# Side-chain swaps in an antibody Fv directed at ribosomal protein uL23

A glutamate lying beside an arginine on an exposed helix marks this site on large ribosomal subunit protein uL23 of Onion yellows phytoplasma. All structures and outcomes described here are computed predictions, and none has been tested experimentally.

Target sequence: MNKYYDLVKAPIITELTNKLIERQNKYTFKVAKTANKVEIKKALESIFQVKVLSVNTRNVLPQFKRKGKFEGYTSGYKKAICKVAPGQKIEILANE

Starting Fv: VH: EVKLEESGGGLVQPGGSMKLSCAASGFKKRNYIMDWVRQSPEKGLEWVAEILGNEHGYATNYAESVKGRFTISRDDSRSVVYLQMNNLKPEDTGIYYCTGPQDQYWGQGTTLTVSS VL: DIVLTQSPASLAVSLGQRATISCRASESLKDDDIYTLNWFQQKAGQPPKFLIYAGSFRFSGVPARFSGSGSGTDFSLIIHPVEEDDTAVYFCQQDKKEPPTFGGGTKLEIK

Predicted complex (target, then binder):
């Protein structure tokens, strides 16, 4: 079992997260709800071979949604905002 | 590799105008946020202006000392960033650098001298 | 904007001695678990180059004789032992809040 990919699920890519990359070298990921900052730091450093300076986590609560005639709540998730050492990058998108 | 090269500097009288260019190459994306930073003996390094990429609507921001006089723009098809400077003052004298994300990439600079 | 005040404005140090350059911020530079204070070296005729990041970490390729320390609002760059190649102007920079701002610089001369 590859435990690091069980912790770090997917990058979160929006206009705001792209600005964080360009301005502050901060990358945003969807992570396992049970993951703590130390585990996330270790996982990112192992997966991407970069130095992670800090990790800030935030729980994203379930949201009520209506889609056509169906109603329900989205699954909540945890996101992590991770500052990477200057001069190092995490390759989020292959095409530019 | 990322390469930035400024041009367009020179001698100009107070009240005059000048346009600087920054040729950018080697970025994996064409639409990075780009900045102008200037350097003078009196004030050191000062951020001047930023221009965001296409996904941010090419939004611009300026230092208060240049607001209303300077205009930053970009042409992504040519990979060039511009700084149009109007109503120049002696305190605008300095070396102008364009910079890439997190100030990791700096050009060699182009010198502007505003002198009567 | 966060104001950074460097001292001294210039410093002359004999070869092999210790040089200490101070940077004081108008507000705390703590960002979560680190201090977002960087140091740059600028040699004559060149743009600034990264030297120290996050208060105390050396950028890739920077010799061990460069070190950074400090916390909160008070930071120092220490060069020991000073070598001839260290003749340059040194700037601190904060990247906690946009826009990044710079200290006024400290000129280091040997002798």
């Amino acid at each position: 079992m590859n435990k690091y990919y069980d912790l770090v699920k997917a990058p979160i890519i929006t206009e705001l997260t792209n600005k964080l990359i360009e301005r502050q070298n901060k990358y945003t990921f969807k992570v396992a709800k049970t993951a703590n900052k130390v585990e996330i730091k270790k996982a990112l450093e192992s997966i991407f071979q970069v130095k992670v300076l800090s990790v800030n986590t935030r729980n994203v609560l379930p949201q009520f949604k209506r889609k056509g005639k169906f109603e329900g709540y989205t699954s909540g998730y945890k996101k992590a905002i991770c500052k990477v050492a200057p001069g190092q990058k995490i390759e989020i998108l292959a095409n530019e | 590799e990322v390469k930035l090269e400024e041009s367009g500097g020179g001698l100009v009288q107070p009240g005059g105008s000048m346009k600087l260019s920054c040729a950018a190459s080697g970025f994996k994306k064409r639409n990075y946020i780009m900045d102008w930073v200037r350097q003078s003996p009196e004030k050191g390094l000062e951020w001047v202006a930023e221009i965001l990429g296409n996904e941010h609507g090419y939004a611009t921001n300026y230092a208060e000392s240049v607001k209303g006089r300077f205009t930053i723009s970009r042409d992504d098809s040519r990979s060039v960033v511009y700084l149009q400077m109007n109503n120049l003052k002696p305190e605008d004298t300095g070396i102008y650098y364009c910079t890439g994300p997190q100030d990791q990439y700096w050009g060699q600079g182009t010198t502007l001298t505003v002198s009567s | 904007d966060i104001v950074l005040t460097q001292s001294p404005a210039s410093l002359a140090v004999s070869l092999g001695q210790r040089a200490t350059i101070s940077c004081r911020a108008s507000e705390s530079l703590k960002d979560d678990d680190i201090y977002t204070l960087n140091w740059f070296q600028q040699k004559a005729g060149q743009p600034p180059k990264f030297l120290i990041y996050a208060g105390s970490f050396r950028f890739s390729g920077v010799p061990a004789r460069f070190s950074g320390s400090g916390s909160g609002t008070d930071f120092s760059l220490i060069i020991h032992p000073v070598e001839e190649d260290d003749t340059a102007v040194y700037f601190c920079q904060q990247d906690k809040k946009e826009p990044p701002t710079f200290g006024g610089g400290t000129k280091l001369e040997i002798k």

Numbering is sequential along each chain and follows no antibody scheme. Binder residues carry the prefix VH or VL, and unprefixed residues belong to the target. Initially, VH covers the helix bearing Glu22 and Arg23, while VL lies over the strand at Leu53 and the loop at Pro86. Each trial modifies the baseline, the best design so far.

## Trial 1

VH K29N, L52Q and Q102Y enter together. VH Lys29 rests against Glu96 and VH Leu52 against Lys19, while VH Gln102 hydrogen-bonds to the backbone of Ile21 and Glu22. In this binder, the swaps are predicted to impair binding. The variant cannot be placed reliably on the target, so the cause is unresolved.

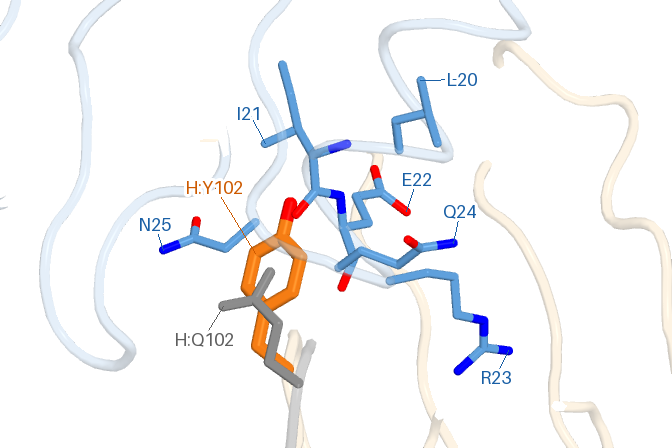
VH Q102Y overlaid on the earlier pose near Ile21 and Glu22, with the old side chain gray, the new one orange and target residues blue. Only one of the repeated predictions is pictured each time, with dashes for its possible hydrogen bonds; the description keeps to bonds found in a majority of the models.

## Trial 2

VH I33L alters a residue touching Lys19, Glu22 and Arg23, and VH E55V removes a negative charge near Glu22. The binder bearing both is predicted to engage the target less tightly than the baseline. Its pose is uncertain, but any relief of charge repulsion appears insufficient.

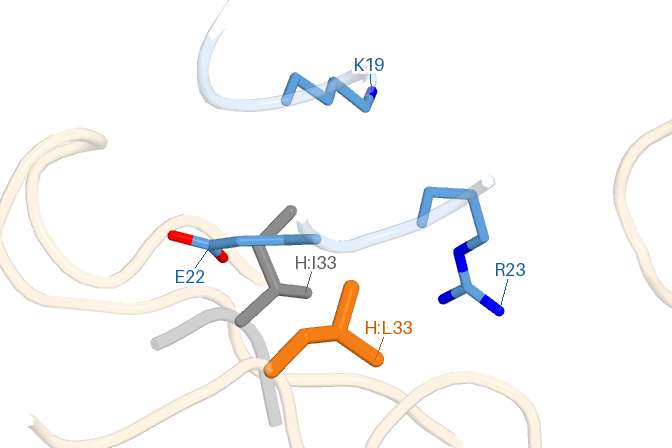
VH I33L beside Lys19, Glu22 and Arg23.

## Trial 3

VH K29L replaces the lysine against Glu96, and VH Y105T a tyrosine that grazes Lys89. Introduced into the baseline, they produce a predicted loss in binding. No dependable geometry emerges. Both replacements of VH Lys29 remove a positive charge near an acid, a possible cost that neither trial isolates.

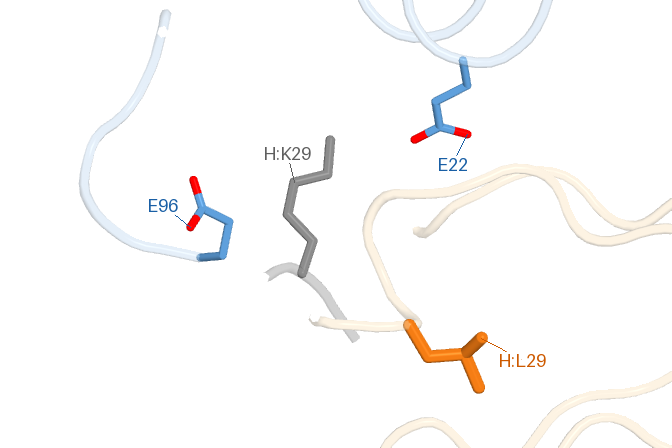
VH K29L overlaid on the earlier pose, with Glu22 and Glu96.

## Trial 4

VH Q102T shortens the glutamine bonded to the helix backbone, and VL F59V removes a ring lying on Pro86 and Gly87. Together they impair computed binding. Shorter side chains may fail to reach these partners, although the complex is too uncertain to confirm this.

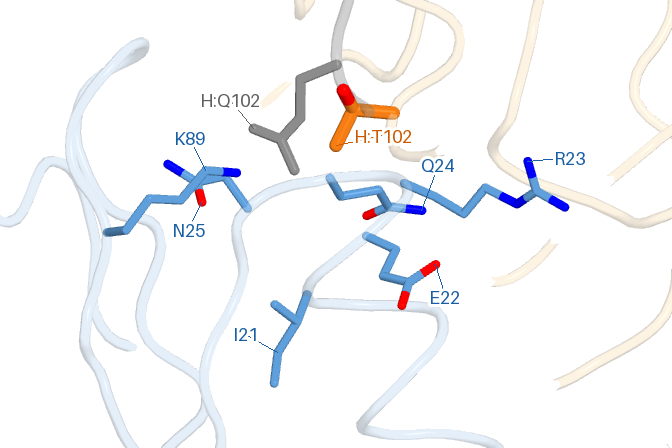
VH Q102T near Ile21, Glu22, Gln24 and Asn25.

## Trial 5

VH N31R and VL A54H enlarge residues that brush Glu22 and Leu53, respectively, while VH E55D shortens the acid near Glu22. This binder is expected to engage less tightly than the baseline. Its contacts cannot be assigned, leaving the loss unexplained.

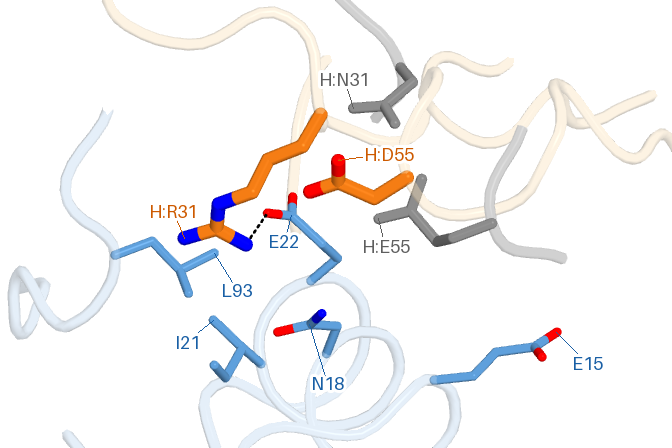
VH N31R and E55D with Glu15, Asn18 and Glu22.

## Trial 6

The swaps are VH H56N, VH Q102R and VL F57H. VH His56 lies against Glu15 and Lys19, VH Gln102 bonds to the helix backbone, and VL Phe57 touches Lys51. The set produces a predicted gain in binding and becomes the baseline.

VH Asn56 hydrogen-bonds to Glu22 and the Asn18 backbone, VH Arg102 to the Arg23 backbone, and VL His57 to Lys51. The VH Gly53 backbone also gains a bond to Glu22, although VH Asp35 loses its salt bridge to Arg23. Better pairing of polar groups plausibly explains the gain, which cannot be credited to any one swap.

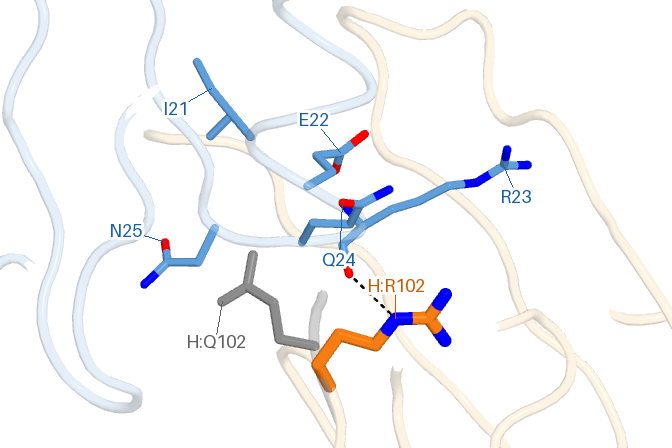
VH Q102R beside Glu22, Arg23 and Gln24.

## Trial 7

VH G53F adds a ring where the backbone bonds to Glu22, and VL D33E lengthens an acid at the fringe of Lys37, Ser54 and Val55. These swaps severely impair predicted binding. With no reliable pose, crowding of the VH loop by phenylalanine remains a conjecture.

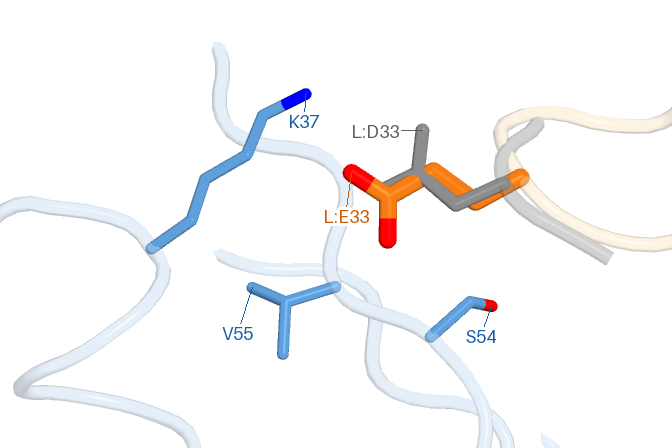
VL D33E with Lys37, Ser54 and Val55.

## Trial 8

VL D31E extends the acid paired with Lys26, and VL A54L enlarges a residue just reaching Leu53. The resulting binder is predicted to engage far less tightly than the baseline. Its placement is unclear, but losses with both histidine and leucine suggest limited room at VL Ala54.

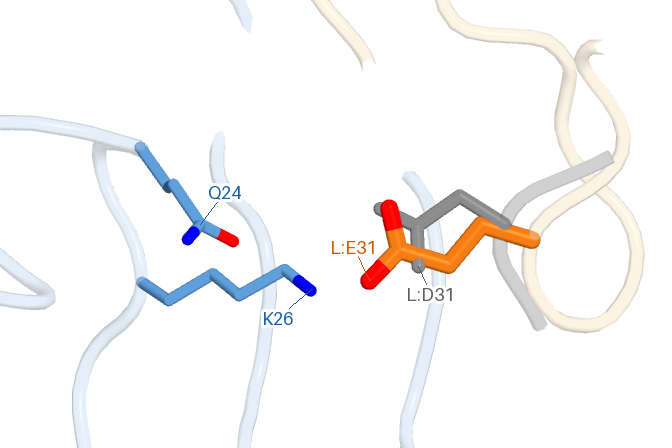
VL D31E overlaid on the earlier pose, with Gln24 and Lys26.

## Trial 9

VH K28R changes a lysine now only skirting Lys89 and Glu91, and VH L52F a leucine now resting on Glu22. They produce a large computed loss in binding. No convincing complex results, perhaps because the ring crowds the hydrogen bonds around Glu22.

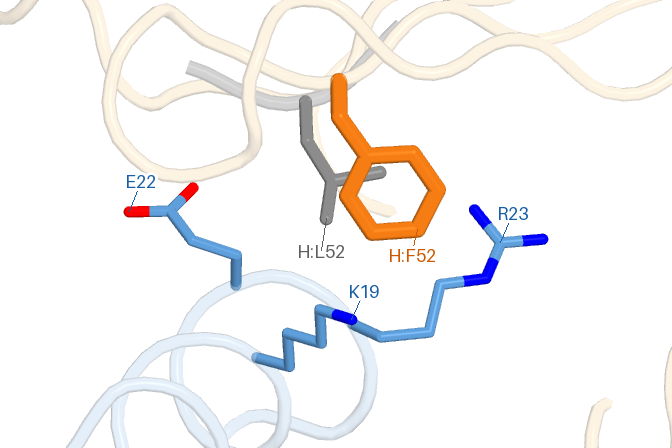
VH L52F beside Lys19, Glu22 and Arg23.

## Trial 10

VH I33L reshapes a residue meeting Glu22 through packing and a backbone hydrogen bond, and VH E55T replaces an acid marginally touching Asn18. In this binder, the pair improves predicted binding and is carried forward.

VH Leu33 lies against Glu22 and Arg23, and VH Thr55 against Asn18. Arg23 gains a salt bridge with VL Glu98 and loses its backbone bond to VH Arg102. Because VH I33L also appears in the unfavorable trial 2, the difference probably reflects threonine suiting this polar surface better than valine, the altered baseline, or both.

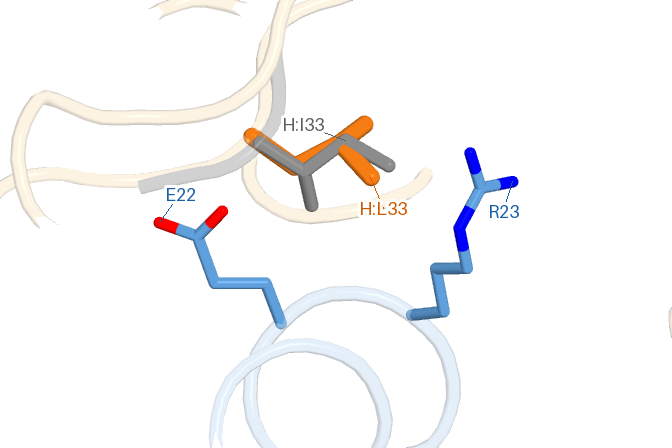
VH I33L with Glu22 and Arg23.

## Trial 11

The swaps are VH Y32F, VH E50K and VL F59Y. VH Tyr32 grazes Glu22 and Lys89, VH Glu50 forms a salt bridge with Arg23, and VL Phe59 contacts Pro86. This binder is expected to engage much less tightly than the baseline. Although its pose is undetermined, the charge reversal facing Arg23 is the likeliest cause.

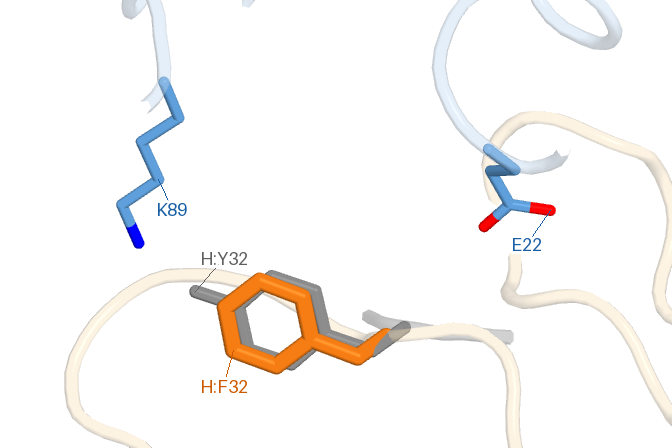
VH Y32F overlaid on the earlier pose, with Glu22 and Lys89.

## Trial 12

VH Y32N changes the same peripheral tyrosine, VL D31G removes the partner of Lys26, and VL Y53W enlarges a framework ring covering Leu53, Ala85 and Pro86. The combination produces a large predicted loss. New contacts are uncertain, but a missing salt bridge and an oversized ring could each contribute.

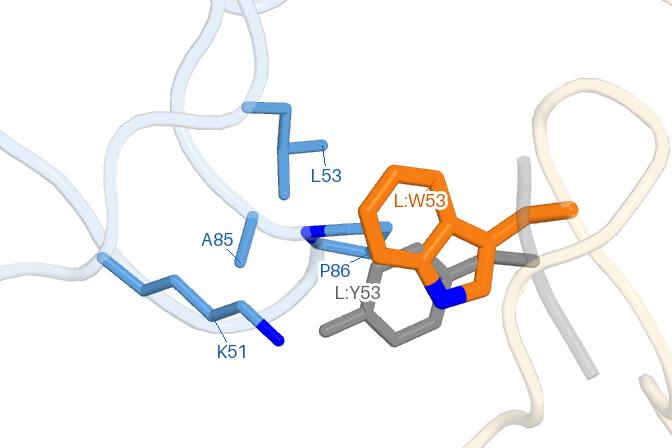
VL Y53W near Leu53, Ala85 and Pro86.

## Trial 13

VH Q104L replaces a glutamine that touches Pro86 and bonds to the Gly87 backbone, while VL G55A alters a residue without persistent target contact. Together they improve predicted binding and join the baseline.

VH Leu104 keeps the Pro86 contact without the hydrogen bond, and VL Ala55 still has no regular partner. Leucine may better suit the nonpolar proline ring, or alanine may stiffen its own loop.

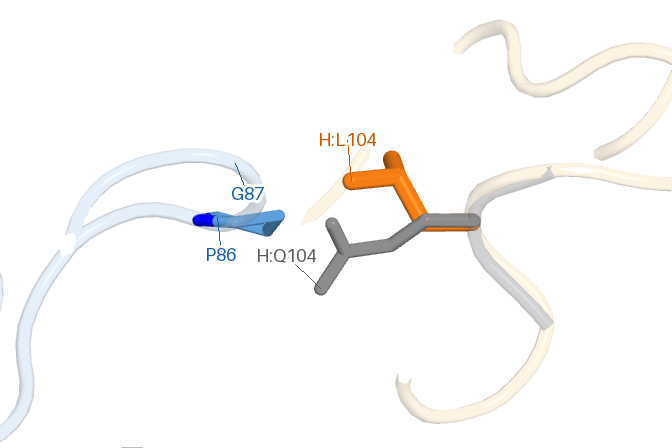
VH Q104L beside Pro86 and Gly87.

## Trial 14

VH N56H replaces the asparagine bonded to Asn18 and Glu22, and VH R102G removes a positive charge near Arg23. The variant is predicted to engage far less tightly than the baseline. It has no trustworthy pose, but the result is consistent with a need for the asparagine's bonds, or with glycine loosening CDR-H3.

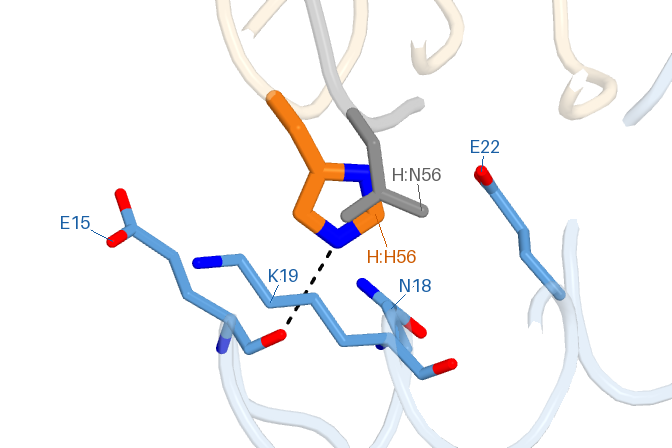
VH N56H with Glu15, Asn18, Lys19 and Glu22.

## Trial 15

VH G53R changes the glycine bonded to Glu22, while VL D31E and D33E lengthen acids now paired with Lys26 and Lys37, respectively. Introduced into the baseline, they produce a computed loss in binding.

The Glu22 backbone bond and Lys26 salt bridge survive. However, VL Glu33 leaves Lys37 for Ser54 and the Val55 backbone, and VH Thr55 loses contact with Asn18. These two losses may account for the decline.

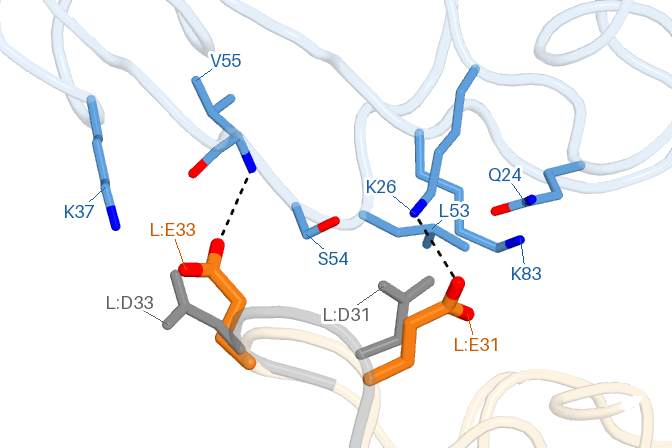
VL D33E and D31E with Lys26, Lys37, Ser54 and Val55.

## Trial 16

VH L104I moves the branch point of the side chain on Pro86, and VL T36N replaces a threonine that scarcely reaches Lys83. The pair has essentially no effect on predicted binding and is not retained. VH Ile104 still meets Pro86, and VL Asn36 hydrogen-bonds to Lys83. That bond may merely replace one to water.

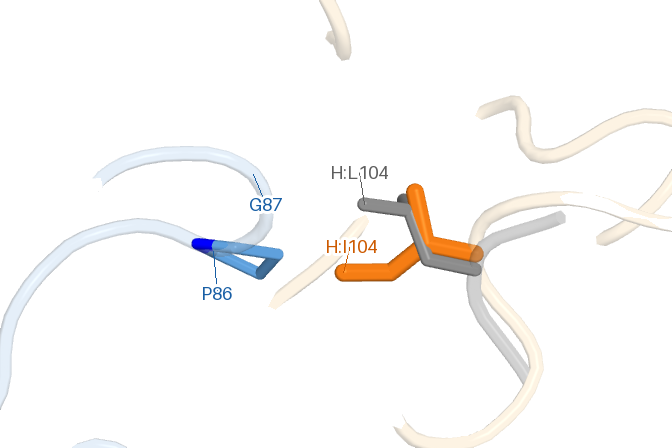
VH L104I beside Pro86 and Gly87.

## Trial 17

VH R30H replaces a positive charge near Lys89, and VH L52I reshapes the leucine on Glu22. The binder bearing both is predicted to engage less tightly than the baseline. VH His30 makes no lasting contact and VH Ile52 still touches Glu22, but VH Asn56 loses its bond to the Asn18 backbone. Branching nearer the main chain may shift this loop.

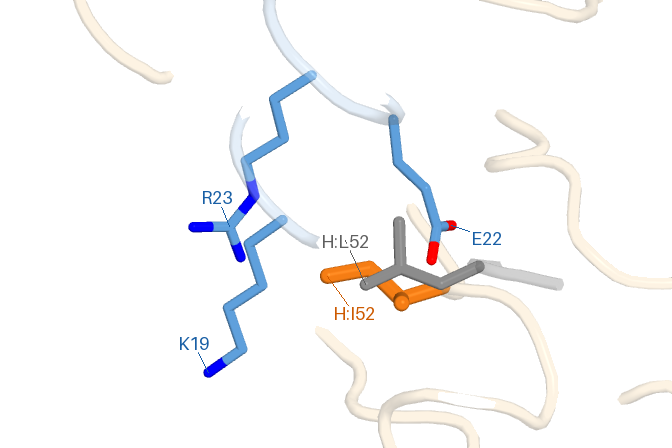
VH L52I with Lys19, Glu22 and Arg23.

## The best design and what the target favors

The best design comes from trial 13 and carries VH I33L, E55T, H56N, Q102R and Q104L with VL G55A and F57H. It is predicted to bind far better than the starting Fv, with moderate confidence in the interface.

Final Fv: VH: EVKLEESGGGLVQPGGSMKLSCAASGFKKRNYLMDWVRQSPEKGLEWVAEILGNTNGYATNYAESVKGRFTISRDDSRSVVYLQMNNLKPEDTGIYYCTGPRDLYWGQGTTLTVSS VL: DIVLTQSPASLAVSLGQRATISCRASESLKDDDIYTLNWFQQKAGQPPKFLIYAASHRFSGVPARFSGSGSGTDFSLIIHPVEEDDTAVYFCQQDKKEPPTFGGGTKLEIK

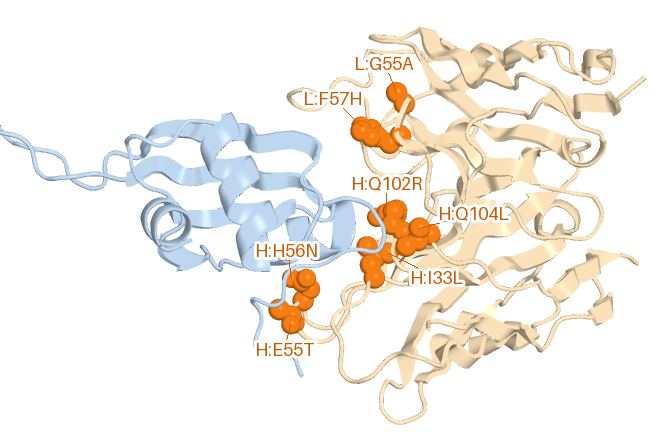
The final complex, with the target pale blue, the binder pale orange and side chains differing from the start as orange spheres.

Because every trial combines swaps, individual preferences are inferred. Around Glu22 and Asn18, the predictions favor aliphatic packing from VH Leu33 and VH Leu52, a backbone bond from VH Gly53, and compact polar side chains at VH Thr55 and VH Asn56. Basic residues call for acidic or polar partners: VH Glu50 for Arg23, VL Asp31 for Lys26, VL Asp33 for Lys37 and VL His57 for Lys51. The patch spanning Leu53 and Pro86 suits nonpolar cover from VL Ile34, VL Phe50, VL Tyr53 and VH Leu104.

The predictions disfavor combinations that add bulk at VH positions 52, 53 and 56 or VL positions 53 and 54, reverse the charge of VH Glu50, or lengthen the VL aspartates that pair with lysines.